# Design review: a minibinder against a JmjC domain-containing protein

Target sequence: MTTGLFKHHIEEIRAKKHWWGRIEDIVGYDWNTMMYMIDTHPSKLYDWNREKNRLGCNEFHRRPSAPQIAKEIHQEMTEFFVDPAPKKFKYTKGAPQITNIAFVGFGQDSGSYPRHKDSMDVFLLQAIGDCKITVGYTEEPSNADETRILKVGDCVYLPRGTYHQLKPSVSRVTFSFGFESDPDTDPKNFI

Starting binder, 65 residues: LKEYMNRLVELFAEAYDNRNNKERLEEILAEAKEIKAKAKQSPAIQIISQMLIDKLEKRIKKLSQ

Here is the predicted structure of the unmutated complex.
């Protein structure tokens, strides 16, 4: 059974409105589980930035060590947003319909990502540690921006094209689940 | 191996908190090297401990100038 988060928020997703949520139960995910994931992850699916003390683990949801909640989120996204028999070439040219990454940073100065937007919808779930996030709808920061500290279990949906910046304050893990809420729109239009 | 991963995470925080304390950084560096030597079977520990070692050696060198 899934979390129901996307079902509960489907109208906000269709209206391209970001929303904040919370998942109380990321049971069993800790640094030891993260170490095991790294130790068993195919090296071609992870991307170290050693100078910035960080790592991206692509397709982390497929690992046995991924927390059950991450698998449930992936299943719900698949049910709502993946065409099981895609017949249109405009958007299935080798690109996955879902792109999931675990972002891992070590230490307070592991580097913030610059303010940016993505070509796909993104759901973020904080798994280990705290991470500050700023969300906005203009390229330049503005007074309308929302800033929150994501604590373990906190989550946010970011519509495609939404500006955001993550600033970790500790060693942390943030799960990122990328998807397409509007399959008829070319994701390249949002780069 | 559990204890080492948690300890490395703690040591990254301690390195930042003590970034101007050369003597403390040298102690952290020695501990990171010990962890690396004891956990050779974990690629994660090897890479993460080495990241901490590199960071500490650069910082200690700057504080020595």
């Amino acid at each position: 059974m899934t979390t129901g988060l996307f079902k509960h928020h489907i109208e906000e997703i269709r209206a391209k409105k970001h929303w904040w949520g919370r998942i109380e139960d990321i049971v069993g995910y800790d640094w030891n589980t993260m170490m095991y994931m790294i130790d068993t992850h195919p090296s071609k699916l992870y991307d170290w930035n050693r100078e910035k003390n960080r790592l991206g683990c692509n397709e982390f949801h497929r690992r046995p060590s991924a927390p059950q909640i991450a698998k449930e989120i992936h299943q719900e996204m698949t049910e709502f947003f993946v065409d099981p028999a895609p017949k249109k070439f405009k958007y299935t040219k080798g690109a996955p319909q879902i792109t999931n990454i675990a972002f891992v940073g070590f230490g307070q100065d592991s580097g913030s990502y610059p303010r940016h937007k993505d070509s796909m919808d993104v759901f973020l779930l904080q798994a280990i540690g705290d991470c500050k996030i700023t969300v906005g709808y203009t390229e330049e920061p503005s007074n309308a921006d929302e800033t929150r500290i994501l604590k373990v279990g906190d989550c946010v949906y970011l519509p495609r094209g939404t500006y955001h910046q993550l600033k970790p304050s500790v060693s942390r893990v943030t799960f990122s689940f990328g998807f397409e809420s509007d399959p008829d729109t070319d994701p390249k239009n949002f780069i | 191996l559990k204890e080492y991963m948690n300890r490395l995470v703690e040591l990254f925080a301690e390195a930042y908190d003590n970034r101007n304390n050369k003597e403390r950084l040298e102690e952290i560096l020695a501990e990171a090297k010990e962890i690396k030597a004891k956990a050779k079977q974990s690629p994660a520990i090897q890479i993460i401990s080495q990241m901490l070692i590199d960071k500490l050696e650069k910082r200690i060198k700057k504080l020595s100038q």

The site on this JmjC domain-containing protein spans a helix bearing Trp31, Met35 and Asp39, strands bearing Trp48 and Phe106, and neighbouring loops. The binder meets it mainly with helices 1 and 3.

All structures and binding changes here are computed predictions, not measurements. Each variant edits the baseline, the best design so far. Residues belong to the binder unless identified as the target's.

## 1. Positions 19, 48 and 55

This variant puts lysine in place of Arg19, off the interface; alanine in place of Ile48, against target Phe106; and serine in place of Lys55, salt-bridged to target Asp109. The edits render the binder stickier in the prediction, and it becomes the baseline. Ala48 retains its contact, and Ser55 hydrogen-bonds to target Asn53. Less bulk may seat helix 3 better, though no edit is isolated.

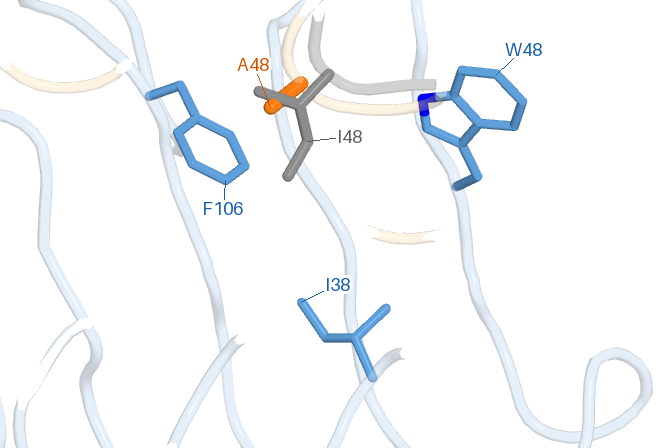
Alanine (orange) in place of Ile48 (gray), with target Ile38, Trp48 and Phe106 (blue). Here and below, any dashes link polar atoms that lie close in one sampled model; a bond that most other predictions lack is treated as absent in the text.

## 2. Positions 43 and 47

Alanine goes in place of Pro43, which touches target Asp39, and valine in place of Ile47, which touches target Tyr46, Trp48 and Leu55. Predicted affinity is about level, so the baseline stands. Ala43's backbone hydrogen-bonds to target Asp39, perhaps offsetting the shorter valine reaching only the tryptophan.

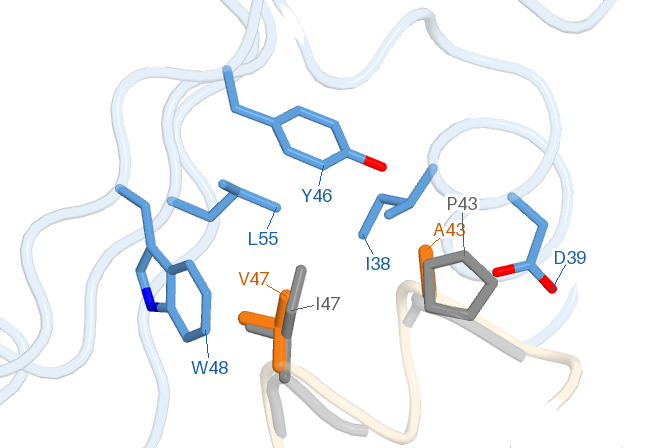
Alanine and valine replacing Pro43 and Ile47, near target Asp39 and Trp48.

## 3. Positions 1, 5 and 48

Tyrosine goes in place of Leu1, isoleucine in place of Met5 and tryptophan in place of Ala48; the originals together cover target Trp31, Met35 and Phe106. Against the baseline, predicted binding is greatly diminished. Trp48 touches all three, but Ile5 loses target Phe106 and Ile45 loses target Met35. The large ring may crowd out its neighbours.

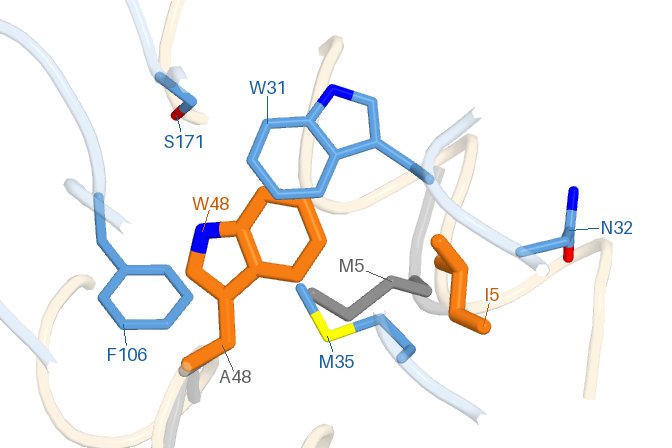
Isoleucine and tryptophan replacing Met5 and Ala48, near target Trp31 and Phe106.

## 4. Positions 1, 44 and 50

Threonine in place of Leu1 and leucine in place of Ala44 alter contacts with target Met35; tyrosine replaces Gln50, which grazes target Arg50. The modelled binder becomes less sticky. Leu44 and Tyr50 add packing, but Asp54's salt bridge to target Arg50 and Ser55's hydrogen bond disappear, possibly outweighing it.

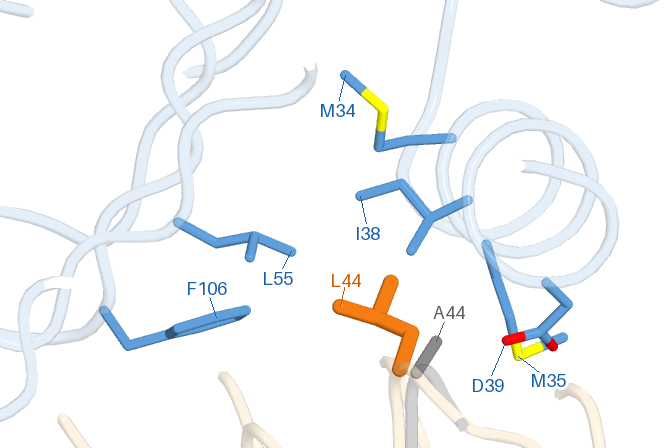
Leucine in place of Ala44, near target Met35, Ile38 and Phe106.

## 5. Positions 5, 12 and 50

Isoleucine in place of Met5 and leucine in place of Phe12 change two partners of target Phe106, while asparagine replaces peripheral Gln50. The result is a predicted affinity loss. Leu8 and Val9 now reach target Phe106, but Ile5 does not, suggesting that methionine's flexible length matters.

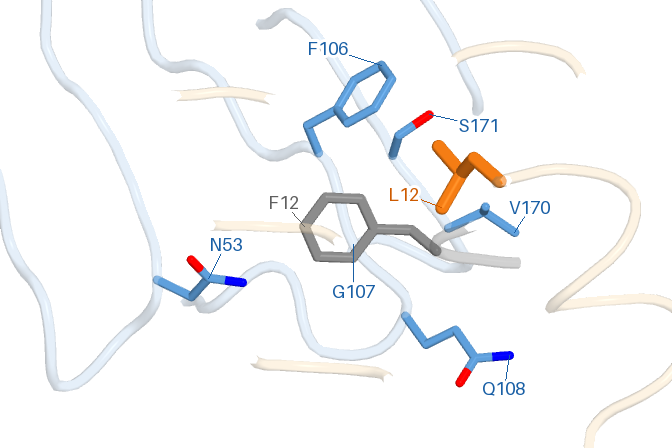
Leucine in place of Phe12, near target Phe106, Gly107 and Ser171.

## 6. Positions 2 and 12

Arginine goes in place of Lys2, against target Asn32, and valine in place of Phe12, against target Phe106 and Gly107. The pair confers improved predicted binding and joins the baseline.

Val12 adds target Val170, Leu8 and Val9 reach target Phe106, and Asn6 hydrogen-bonds to target Asn32, although two other hydrogen bonds go. A smaller residue 12 probably lets helix 1 settle closer. Variant 5 shows similar contacts, so its accompanying edits may have masked a benefit.

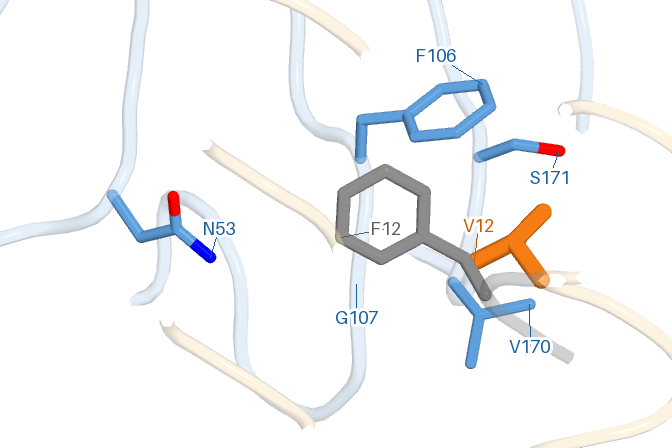
Valine in place of Phe12, near target Phe106, Gly107 and Val170.

## 7. Positions 1 and 31

Methionine goes in place of Leu1, against target Met35, and lysine in place of Glu31, off the interface. The binder is predicted to be less sticky. Met1 keeps its partner, while Val12 loses target Val170; neither edit's own contacts explain the decline.

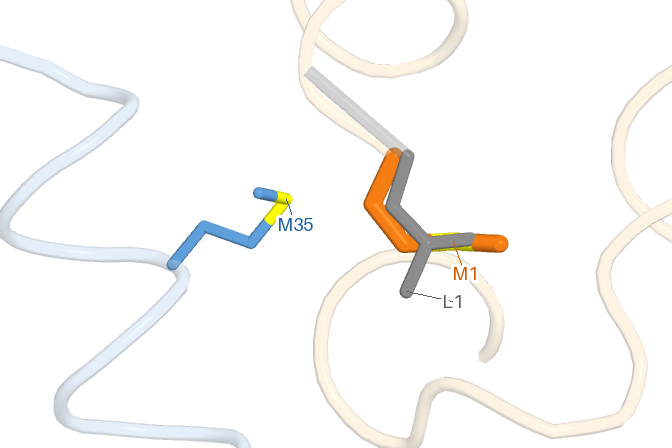
Methionine in place of Leu1, beside target Met35.

## 8. Positions 8 and 42

Phenylalanine goes in place of Leu8, against target Phe106, and glycine in place of Ser42, hydrogen-bonded to target Asp39. Computed affinity falls. Phe8 adds target Met35, but Leu1, Arg2 and Met5 each lose a contact, and glycine has no hydroxyl to offer. Either crowding or the missing bond could be responsible.

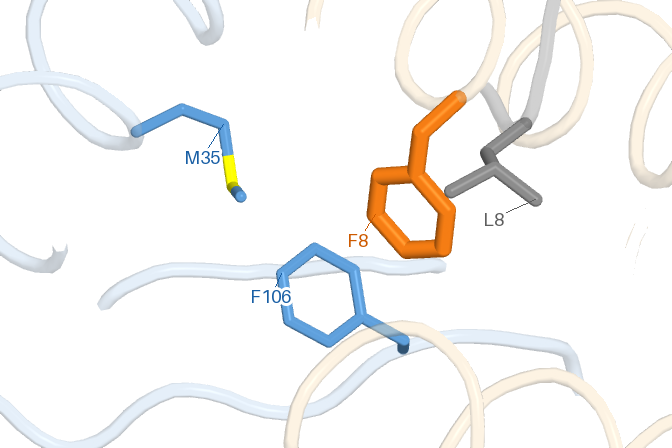
Phenylalanine in place of Leu8, near target Met35 and Phe106.

## 9. Positions 13 and 61

Phenylalanine goes in place of Ala13 and glutamate in place of Lys61; neither original steadily touches the target. Predicted binding is essentially unchanged, and the baseline stays. Phe13 reaches target Val170, but extra packing at this edge apparently adds little.

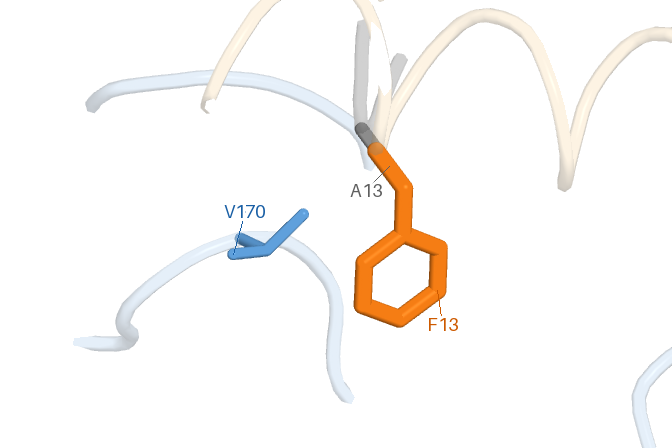
Phenylalanine in place of Ala13, beside target Val170.

## 10. Positions 1, 16 and 42

This variant has isoleucine in place of Leu1, against target Met35; phenylalanine in place of Tyr16, against target Gln108 and Val170; and lysine in place of Ser42, bonded to target Asp39. The modelled binder is far less sticky. Phe16 keeps only target Val170, while Ile1 and Lys42 merely graze their partners. Opposite charge seems a poor substitute for serine's short hydrogen bond.

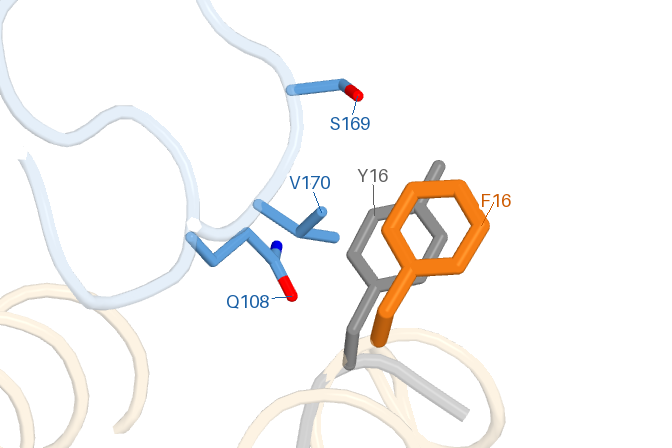
Phenylalanine in place of Tyr16, near target Gln108 and Val170.

## 11. Positions 12 and 48

Phenylalanine in place of Val12 and isoleucine in place of Ala48 restore two starting residues, both against target Phe106. The predicted affinity loss is large. Leu8 and Val9 leave that ring and Asn6 loses its hydrogen bond, supporting the idea that bulk here holds the helices away.

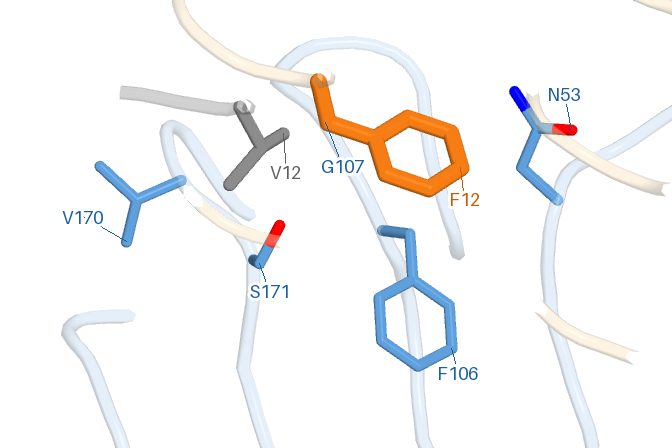
Phenylalanine in place of Val12, near target Phe106 and Val170.

## 12. Positions 9, 43 and 44

Serine goes in place of Val9, against target Trp31 and Phe106, with leucine in place of Pro43 and glutamine in place of Ala44, both at target Asp39. Against the baseline, computed binding is much diminished. The binder shifts, and residue 44 loses its backbone hydrogen bond to that aspartate. Glutamine may not fit alanine's space.

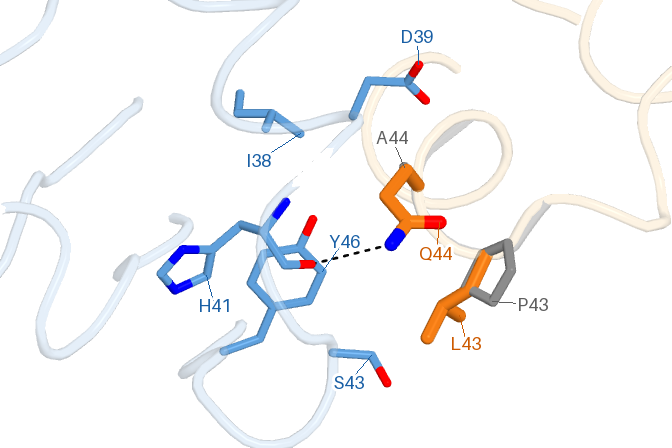
Leucine and glutamine replacing Pro43 and Ala44 near target Asp39, with the old binder overlaid on the new pose.

## 13. Positions 9 and 55

Leucine goes in place of both Val9, against target Trp31 and Phe106, and Ser55, now hydrogen-bonded to the backbone of target Gln108. The binder is expected to be less sticky. Leu9 keeps both partners, but the hydrogen bonds from positions 6 and 55 vanish, as does packing with target Val170. Larger side chains may loosen the fit.

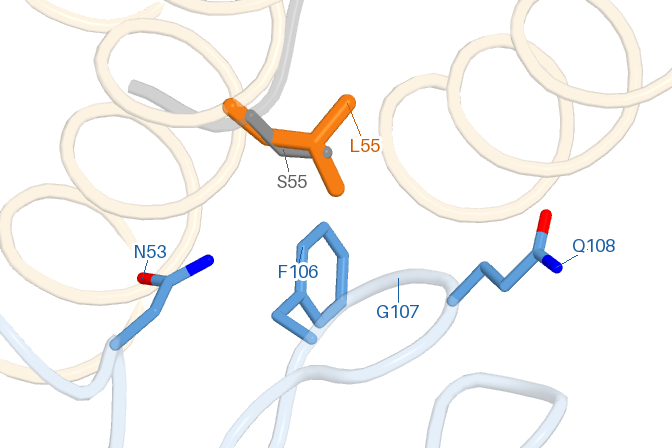
Leucine in place of Ser55, near target Gly107 and Gln108.

## 14. Positions 5, 51 and 54

Valine goes in place of Met5, against target Trp31, Met35 and Phe106, and of Asp54, paired with target Arg50. Proline replaces Met51, which lies across the target's strands and forms a backbone hydrogen bond to target Asn53. Predicted affinity drops steeply, and no reliable arrangement emerges. Proline probably disrupts helix 3, compounding the loss of packing and charge.

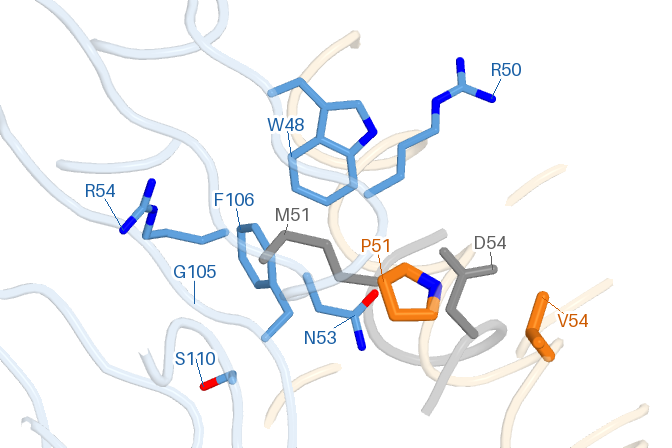
Proline and valine replacing Met51 and Asp54, with target Arg50, Asn53 and Phe106.

## 15. Positions 1, 12 and 48

Isoleucine goes in place of Leu1, against target Met35, with glutamine in place of Val12 and aspartate in place of Ala48, both against target Phe106. The edits confer far weaker predicted binding than the baseline's. The binder's placement is uncertain, but burying polar groups against an aromatic ring is likely costly.

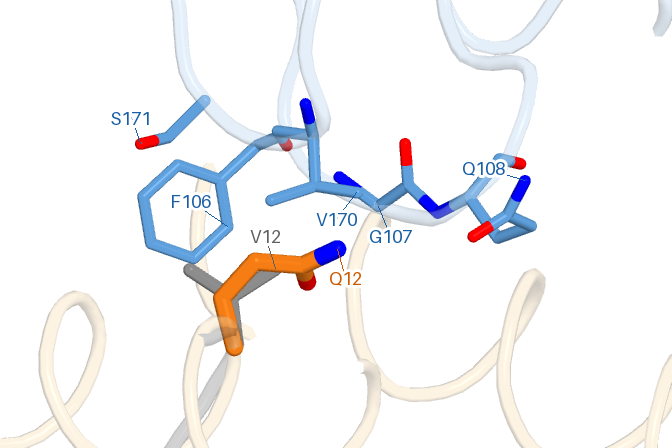
Glutamine in place of Val12 near target Phe106, overlaid on the baseline pose.

## 16. Positions 44, 45 and 47

Glutamine in place of Ala44 and asparagine in place of Ile45 change partners of target Met35; glutamate replaces Ile47, against target Tyr46, Trp48 and Leu55. The modelled binder is far less sticky and cannot be placed with confidence. Helix 3 has presumably lost too much of its hydrophobic face.

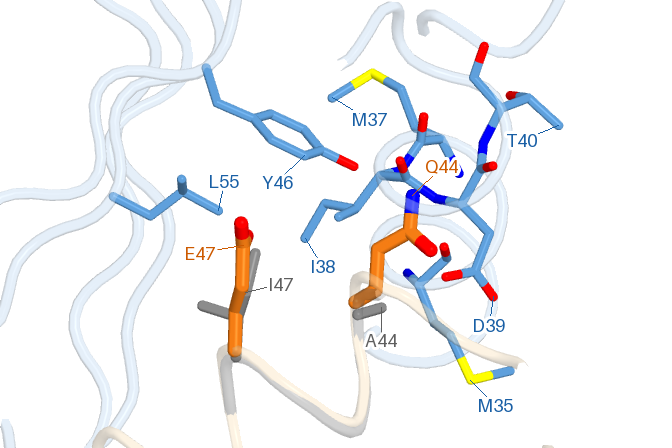
Glutamine and glutamate replacing Ala44 and Ile47 near target Ile38 and Tyr46, overlaid on the baseline pose.

## 17. Positions 45, 47 and 50

Valine goes in place of Ile45, against target Met35, with leucine in place of Ile47 and glutamate in place of Gln50, both against target Trp48. Predicted affinity declines. Leu47 loses that tryptophan, and Val45 and Glu50 only brush the target, suggesting that shape matters alongside hydrophobicity.

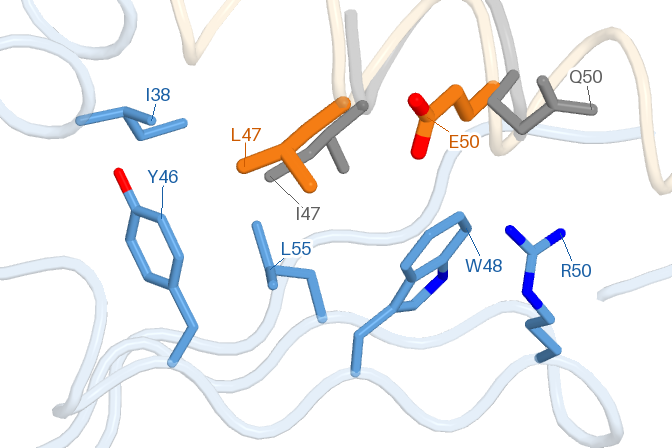
Leucine and glutamate replacing Ile47 and Gln50, near target Trp48 and Arg50.

## 18. Positions 6, 9 and 45

This variant has glutamine in place of Asn6, bonded to target Asn32; arginine in place of Val9, against target Trp31 and Phe106; and valine in place of Ile45, against target Met35. Judged against the baseline, predicted binding is diminished. Arg9 keeps both partners, but Gln6 and Val45 lose theirs, plausibly through mismatched length.

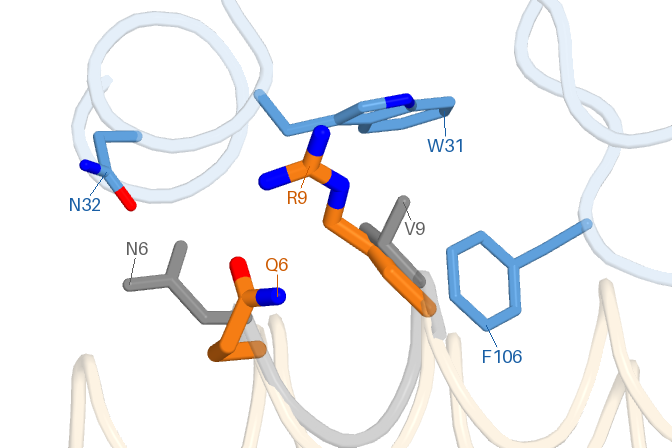
Glutamine and arginine replacing Asn6 and Val9, near target Trp31, Asn32 and Phe106.

## What this target wants

Variant 6, which includes the edits of variant 1, is best overall and is predicted to bind far better than the start.

Final sequence: LREYMNRLVELVAEAYDNKNNKERLEEILAEAKEIKAKAKQSPAIQIASQMLIDSLEKRIKKLSQ

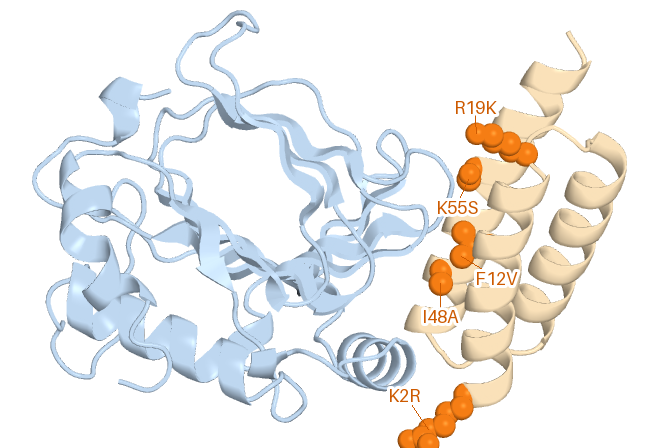
The final complex, target pale blue and binder pale orange, with changed side chains as orange spheres.

The predictions favor close hydrophobic packing around target Phe106 and Met35, though grouped edits leave individual contributions uncertain. Small, nonpolar Val12 and Ala48 appear to leave room for Met5, Leu8, Val9, Met51 and Leu52. Helix 3 does well with compact Ala44 and the reach of Ile45 and Ile47.

Around that core, they favor short polar side chains: Asn6 for target Asn32, Ser42 for target Asp39, Asp54 for target Arg50, and Ser55 for the backbone of target Gln108, a residue Tyr16 also touches. They disfavor bulky or polar residues at positions 12, 44 and 48, proline in the middle of helix 3, and extra packing gained at the expense of those polar contacts.